The starting design is a nanobody set against a NIPSNAP family protein from a Chloroflexota bacterium, lying across a helix and a neighboring strand.

Target: MIYELRIYEAAPGKMPALHARFRDHTMRIFGNHGMEVVGFWTYAHGGWSDQLVYIMRFDSMEDRAAKWAAFAADEEWREVVTESQRDGSLTTRIRSDILAATDYSPMQ

Starting nanobody: QVQLVESGGGLVQVGGSLRLSCVVSGSVSDMLEMGWYRQAPGKRREMVADIMNDGSAFYAGSVKGRFTISRDNAKKTSYLQMNNVKPEDTGVYYCRLWSSDDYWGQGTQVTVSS

Predicted starting complex, target first:
């Protein structure tokens, strides 16, 4: 198992649209591709107010690569991206970190 | 427009070496992840190697220890060093750039001959 930590930095004024895209579309499309999300967070303290944090879980790097490629090619997703970004990108930067559990982690 | 151009493909003998290059042209906001995929005739496209913007590299089990991915962010280029090639490494090799969008090259043929 591997985990992927992703941090989206929203474009100015775009946090509500970013949340709406995840709430109304992205979570379902992730589910259609078997992409398991551990959770979504914003910073209660620290961090920046324009950051959305989430963690995904994959069986392997090969599993991750296949699922992200299928998700990116999904026609419904491509339409969602086009419509949600008519007035510009929702994000300025995306961070991705691949994490491996330590042997003492409760989440393996 | 963003374009990815692979080069360095060709014929190589079993046990030999080959180095592939992929140059990104155009404006991208963030080059989060660069990778190499391959597709043999009649098979699905599979991940070969992947490299994050911090230099962390990941490999498919079938190539681990034989292939090395690297990137030069200043040149907007990724490289795949293929050593000790095997017949099963034959296929079209595609460069991938993952950013806020997903970009692919047109592919370069690698043929491993006995």
């Amino acid at each position: 198992m591997i985990y992927e930590l992703r941090i989206y930095e929203a474009a100015p004024g775009k946090m509500p649209a970013l949340h709406a895209r995840f709430r109304d579309h992205t979570m379902r499309i992730f589910g259609n591709h078997g992409m398991e999300v551990v959770g979504f967070w914003t910073y209660a303290h620290g961090g920046w107010s324009d950051q959305l944090v989430y963690i995904m879980r994959f069986d392997s790097m090969e599993d991750r690569a296949a699922k992200w490629a299928a998700f990116a090619a999904d026609e419904e997703w491509r339409e969602v991206v086009t419509e949600s970004q008519r007035d510009g990108s929702l994000t300025t930067r995306i961070r991705s970190d691949i994490l491996a559990a330590t042997d003492y982690s409760p989440m393996q | 427009q963003v374009q990815l151009v692979e080069s360095g493909g060709g014929l190589v003998q079993v046990g030999g070496s080959l180095r592939l290059s992929c140059v990104v042209s155009g404006s991208v906001s963030d080059m989060l992840e660069m990778g190499w995929y391959r597709q043999a005739p009649g098979k699905r496209r599979e991940m070969v190697a992947d490299i994050m913007n911090d230099g962390s590299a990941f490999y498919a089990g079938s190539v681990k220890g034989r292939f090395t991915i690297s990137r030069d962010n200043a040149k907007k280029t990724s490289y795949l060093q293929m050593n000790n090639v095997k017949p099963e490494d034959t296929g079209v090799y595609y460069c991938r750039l993952w950013s806020s969008d997903d970009y692919w090259g047109q592919g370069t043929q690698v043929t491993v001959s006995s």

Numbering is sequential along each chain, with no antibody scheme. Nothing here was measured: the structures are computed, and every statement about binding is inferred from them.

On the target's helix, R64 forms salt bridges with the nanobody's E33 (CDR1) and D50 (CDR2). Framework residues Y37 and M47 rest on target A65, and the backbone of G61 hydrogen-bonds to target E62. In CDR3, W98 covers target W68 and A72, and D102 also meets A72. Toward the strand, the nanobody's L32 lies on I94, R95 and S96, while its F58 spans target M61 and I98. Each design below mutates the best so far, called the baseline.

The first mutation is L32→Y, replacing the CDR1 leucine that sits on the target's I94, R95 and S96. Predicted binding is reduced, and no reliable pose emerges. A rigid, bulky ring may not fit against the strand as leucine does.

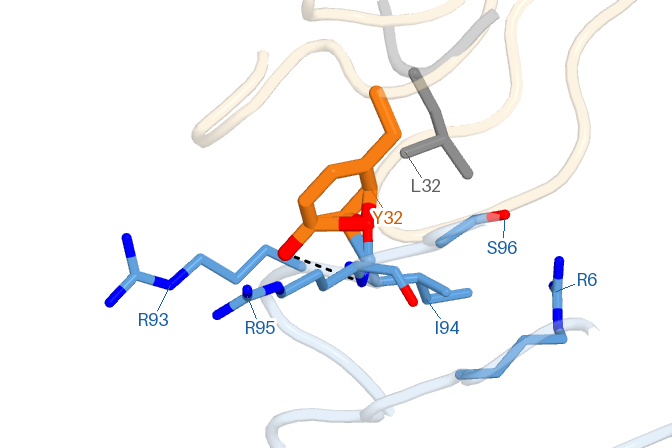
L32→Y near target I94, R95 and S96, with the old side chain in gray, the new one in orange and target residues in blue. Throughout, dashed lines are the polar contacts of just the one model drawn; the text counts only contacts that most of the models share.

Next is D30→Q + E33→D in CDR1, where D30 grazes target R93 and I94, and E33 pairs with R64. The pair reduces predicted binding and leaves the placement uncertain. Aspartate keeps the charge but may be too short to reach R64, though either mutation could be responsible.

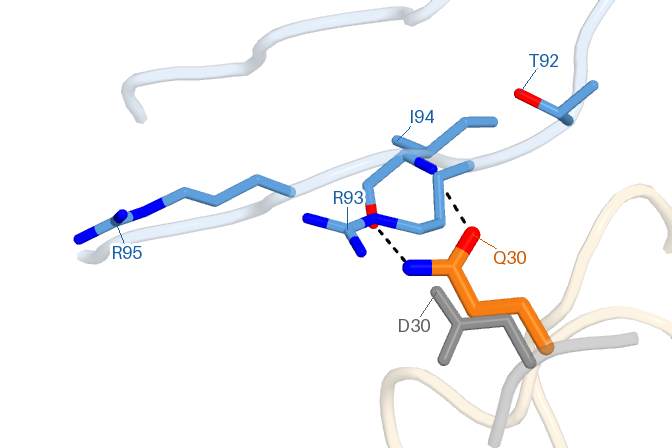
D30→Q beside target T92, R93, I94 and R95.

D50→L + F58→N + R96→L replaces the CDR2 partner of target R64, the ring on M61 and I98, and a CDR3 arginine that brushes A65, W68 and A69. Predicted binding is reduced, with no dependable pose. A salt bridge and an aromatic contact are removed together, so the cause is unclear.

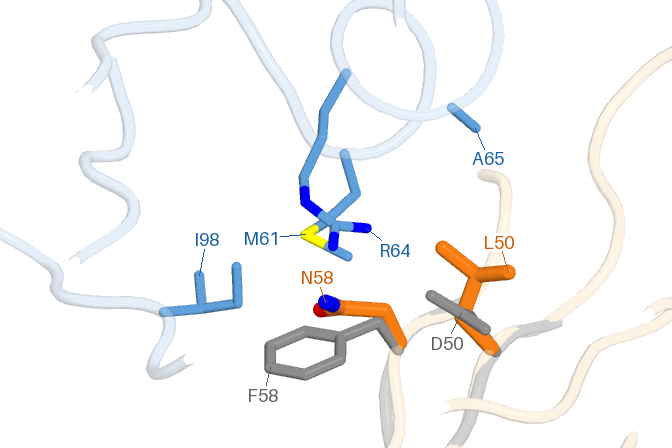
F58→N and D50→L, laid onto the earlier design's pose, with target M61, R64, A65 and I98.

L32→F + Y59→G + D102→E changes the leucine on the strand, a CDR2 tyrosine just touching target E62, and the aspartate on A72. Here predicted binding is reduced and the model cannot settle on an arrangement. The ring at 32 may be a poor fit, and glycine could loosen CDR2.

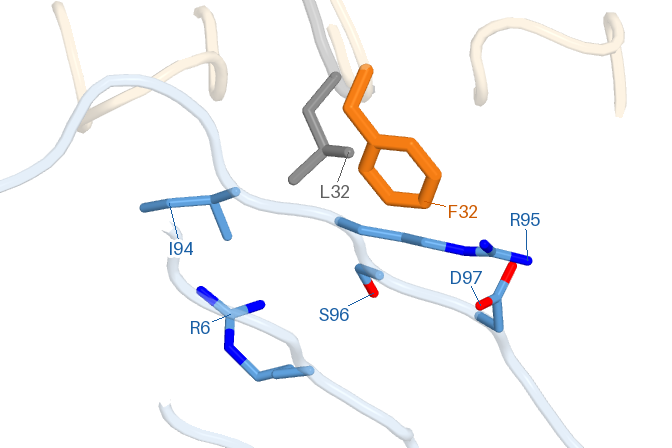
L32→F near target I94, R95 and S96.

L32→G removes the side chain lying on target I94, R95 and S96. This reduces predicted binding, without a trustworthy pose. Since tyrosine also does poorly, the site probably suits a medium-sized hydrophobic residue.

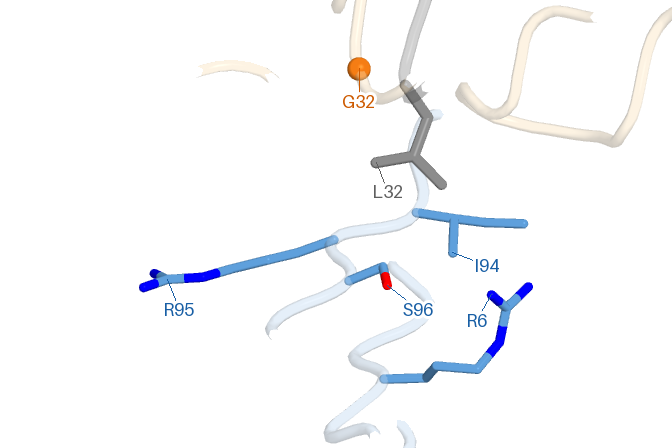
L32→G opposite target I94, R95 and S96.

F58→N is now made alone, at the ring spanning target M61 and I98. Predicted binding is reduced, and the docking becomes uncertain. A small polar amide is probably a poor cover for those greasy side chains.

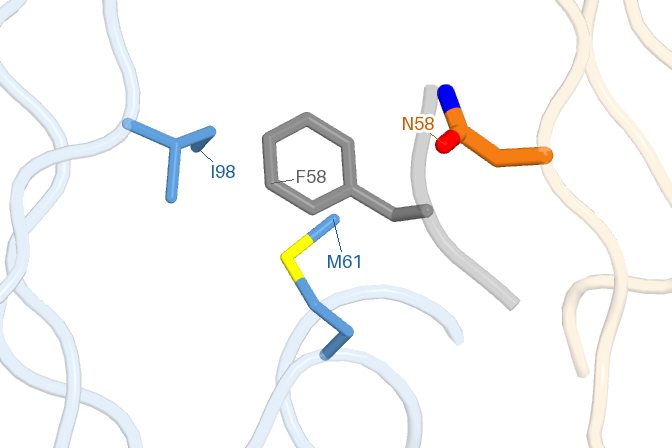
F58→N with target M61 and I98.

L32→F + D102→E revisits the contacts with the strand and target A72, this time keeping Y59. The result is reduced predicted binding, again with no clear pose. The earlier loss therefore does not require glycine at 59, although these two mutations remain unseparated.

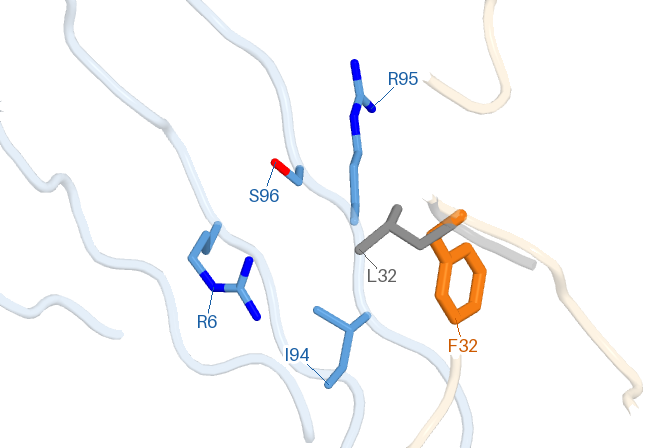
L32→F, laid onto the earlier design's pose, near target I94, R95 and S96.

D30→F + E33→Y + F58→I alters the light contact with target R93 and I94, a salt bridge to R64, and the ring on M61 and I98. Predicted binding is reduced and no placement is convincing. Losing E33's charge or F58's broad face could each explain it.

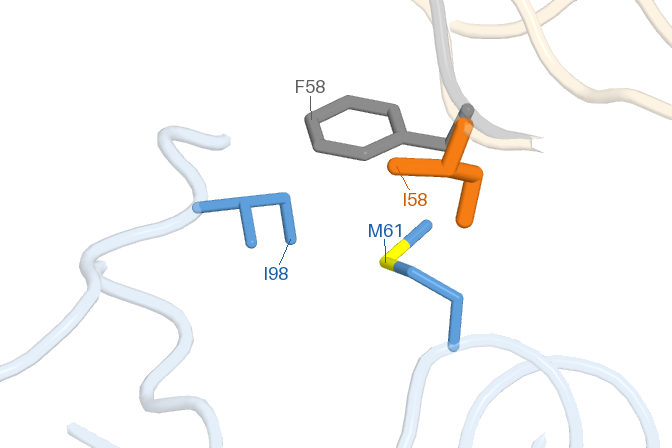
F58→I, laid onto the earlier design's pose, with target M61 and I98.

D50→V + S100→L replaces one partner of target R64 and a CDR3 serine that only skims I94. Predicted binding is improved, and this becomes the baseline. L100 packs against target T91 and I94, V50 lightly touches M61, and the nanobody's M47 gains contact with E62. Added hydrophobic packing is a plausible reason, though neither mutation is tested alone. In this combination the D50 salt bridge is dispensable.

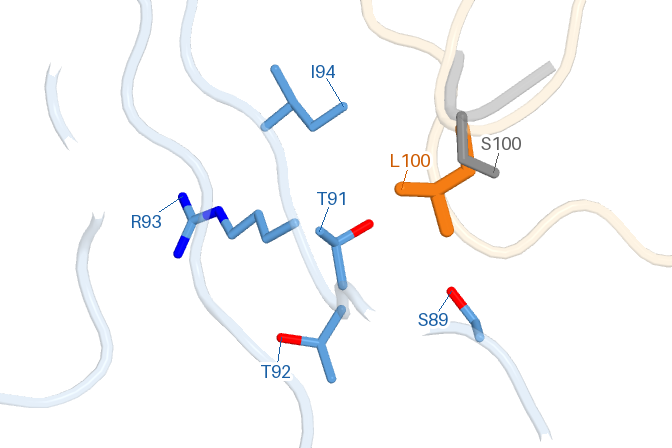
S100→L among target T91, T92, R93 and I94.

On that baseline, S99→G + D102→R changes a CDR3 serine grazing target I94 and the aspartate on A72. Predicted binding is sharply reduced, with no reliable pose. Glycine may make the loop too flexible, or the long, positive arginine may not suit its surroundings.

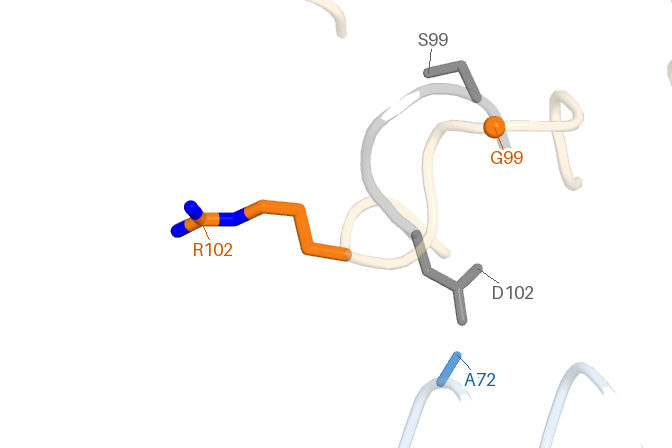
D102→R and S99→G, with target A72.

M52→F replaces a CDR2 methionine that makes only slight contact with target R64 and S96. Predicted binding is greatly improved, so F52 joins the baseline. The ring packs on target I98, while the nanobody's W98 gives up a contact with R6. This single mutation probably works by setting a broad, rigid hydrophobic face against the isoleucine.

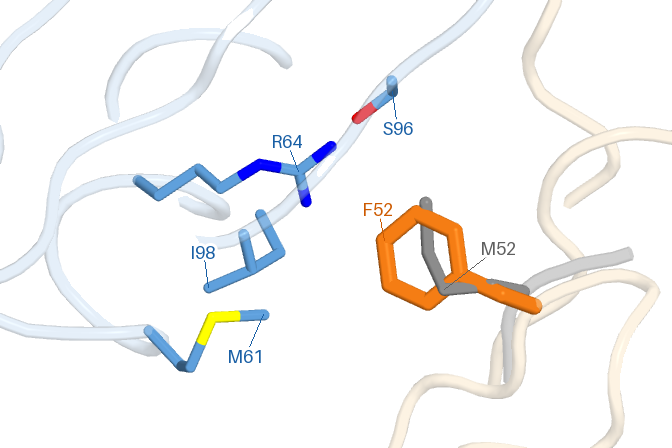
M52→F with target M61, R64, S96 and I98.

D30→N neutralizes the aspartate at the edge of target R93 and I94. Predicted binding is reduced, and the baseline stays. Yet N30 packs on R93 and hydrogen-bonds to the backbone of I94, and W98 regains target R6. These added contacts do not explain the loss, though giving up a negative charge near R93 might contribute.

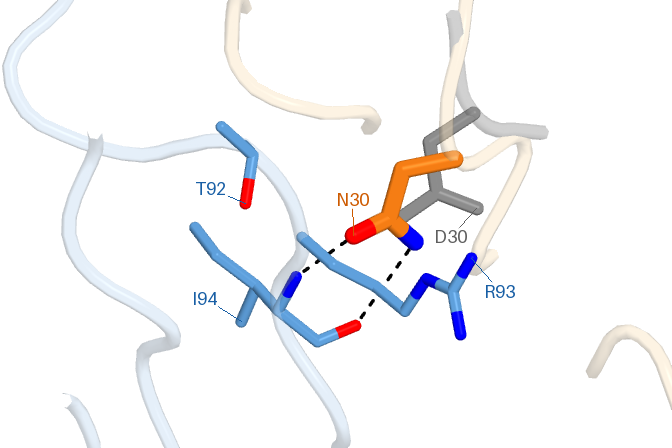
D30→N beside target T92, R93 and I94.

F52→S + R96→Q replaces the ring on target I98 and the arginine skimming A65, W68, A69 and A72. A large reduction in predicted binding follows, and the pose is no longer dependable. Serine cannot supply the ring's packing, which is the likely cause, but Q96 may share the blame.

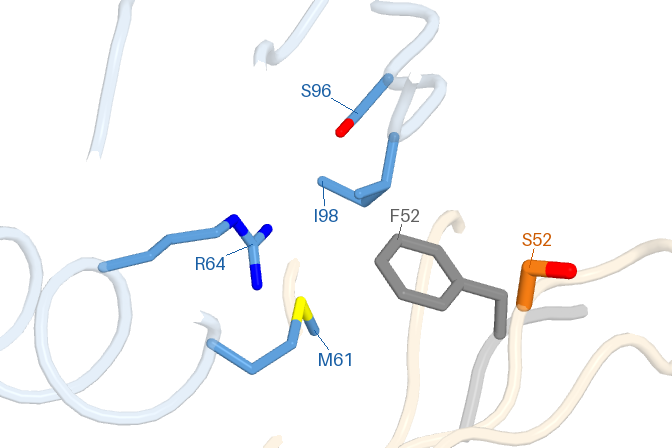
F52→S with target M61, R64, S96 and I98.

D30→N + R96→N + S99→A changes three lightly engaged residues: D30 by target R93 and I94, R96 along the helix, and S99 by I94. Together they improve predicted binding and are carried forward. N30 packs on R93 and I94 and hydrogen-bonds to the I94 backbone. N96 has no lasting target contact, and A99 still only grazes I94. The nanobody's W98 and W104 gain packing on target A69, while F58 loses I98.

Because D30→N alone reduces predicted binding, the gain seems to need one or both CDR3 mutations. Shortening residue 96 may let the tryptophans settle onto the helix.

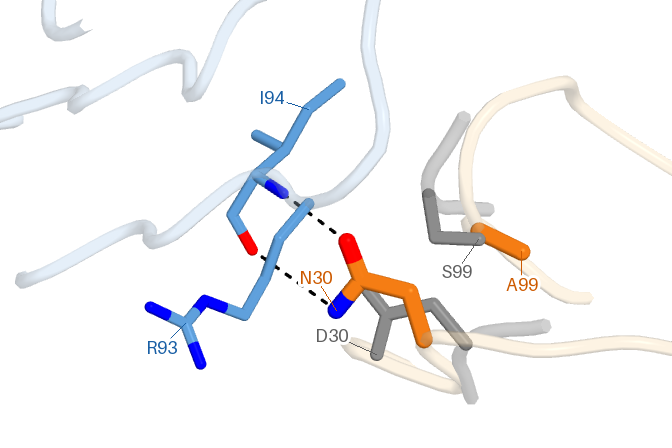
D30→N and S99→A with target R93 and I94.

L32→Q + L100→T puts polar residues in place of two leucines, L32 now lying on target S96 and L100 on T92, R93 and I94. Predicted binding is greatly reduced. Q32 hydrogen-bonds to the I94 backbone, but T100 only brushes T91, T92 and I94. The nanobody's W98 also loses target W68 and A69, and its A60 loses E62. The new hydrogen bond apparently cannot make up for weaker packing on both strand and helix.

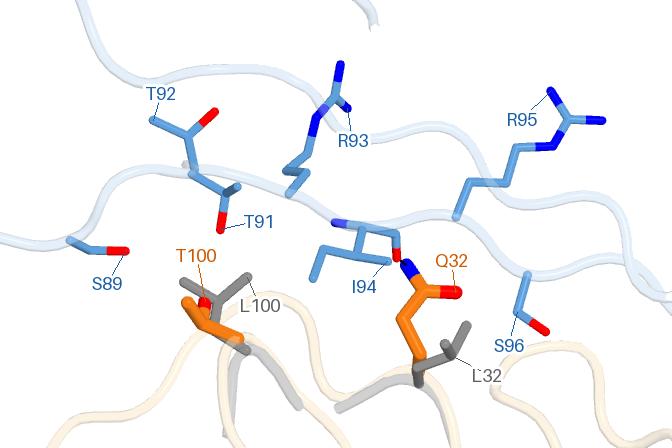
L100→T and L32→Q along target T91 through S96.

F52→P + Y59→F replaces the ring on target I98 and removes the hydroxyl from the tyrosine near E62. This design has much reduced predicted binding and no credible pose. Proline is the likelier cause, since it discards the ring and constrains the CDR2 backbone, but it is not tested alone.

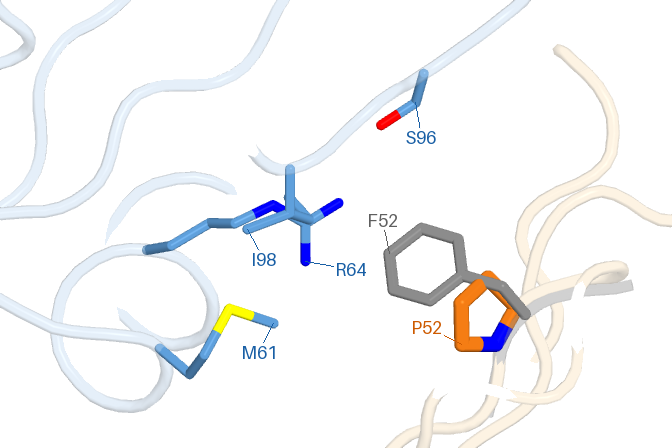
F52→P, laid onto the earlier design's pose, with target M61, R64, S96 and I98.

The best design overall carries D30→N + D50→V + M52→F + R96→N + S99→A + S100→L. Its predicted binding is greatly improved over the start, and its interface is modelled with confidence.

Final nanobody: QVQLVESGGGLVQVGGSLRLSCVVSGSVSNMLEMGWYRQAPGKRREMVAVIFNDGSAFYAGSVKGRFTISRDNAKKTSYLQMNNVKPEDTGVYYCNLWALDDYWGQGTQVTVSS

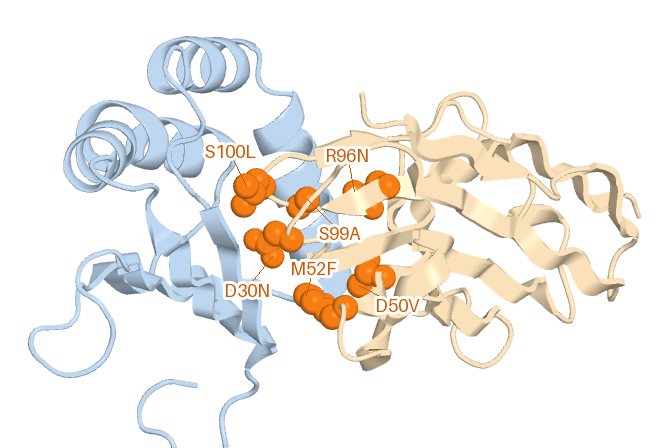
The whole final complex, with the target in pale blue, the nanobody in pale orange and side chains that differ from the start as orange spheres.

For this target, the predictions favor hydrophobic coverage of both strand and helix. The clearest preferences, backed by single mutations, are phenylalanine at nanobody position 52 on target I98, phenylalanine at 58 on M61, and leucine at 32 against S96. Leucine at 100, covering target T92 through I94, is also favored, though only tested alongside other changes.

On the helix, the best model uses the nanobody's Y37 and M47 on target A65, W98 on W68, A69 and A72, and W104 on A69. It keeps E33 paired with target R64, the G61 backbone bonded to E62, and D102 against A72. Asparagine at 30, bonded to the target's I94 backbone, is favored only in company with N96 and A99.

The predictions argue against glycine or aromatics at 32, and against small or polar replacements at 52, 58 and 100. Changes to E33 or D102 also fare poorly, although always in combinations. An extra hydrogen bond is no guarantee of better predicted binding, especially when it costs packing.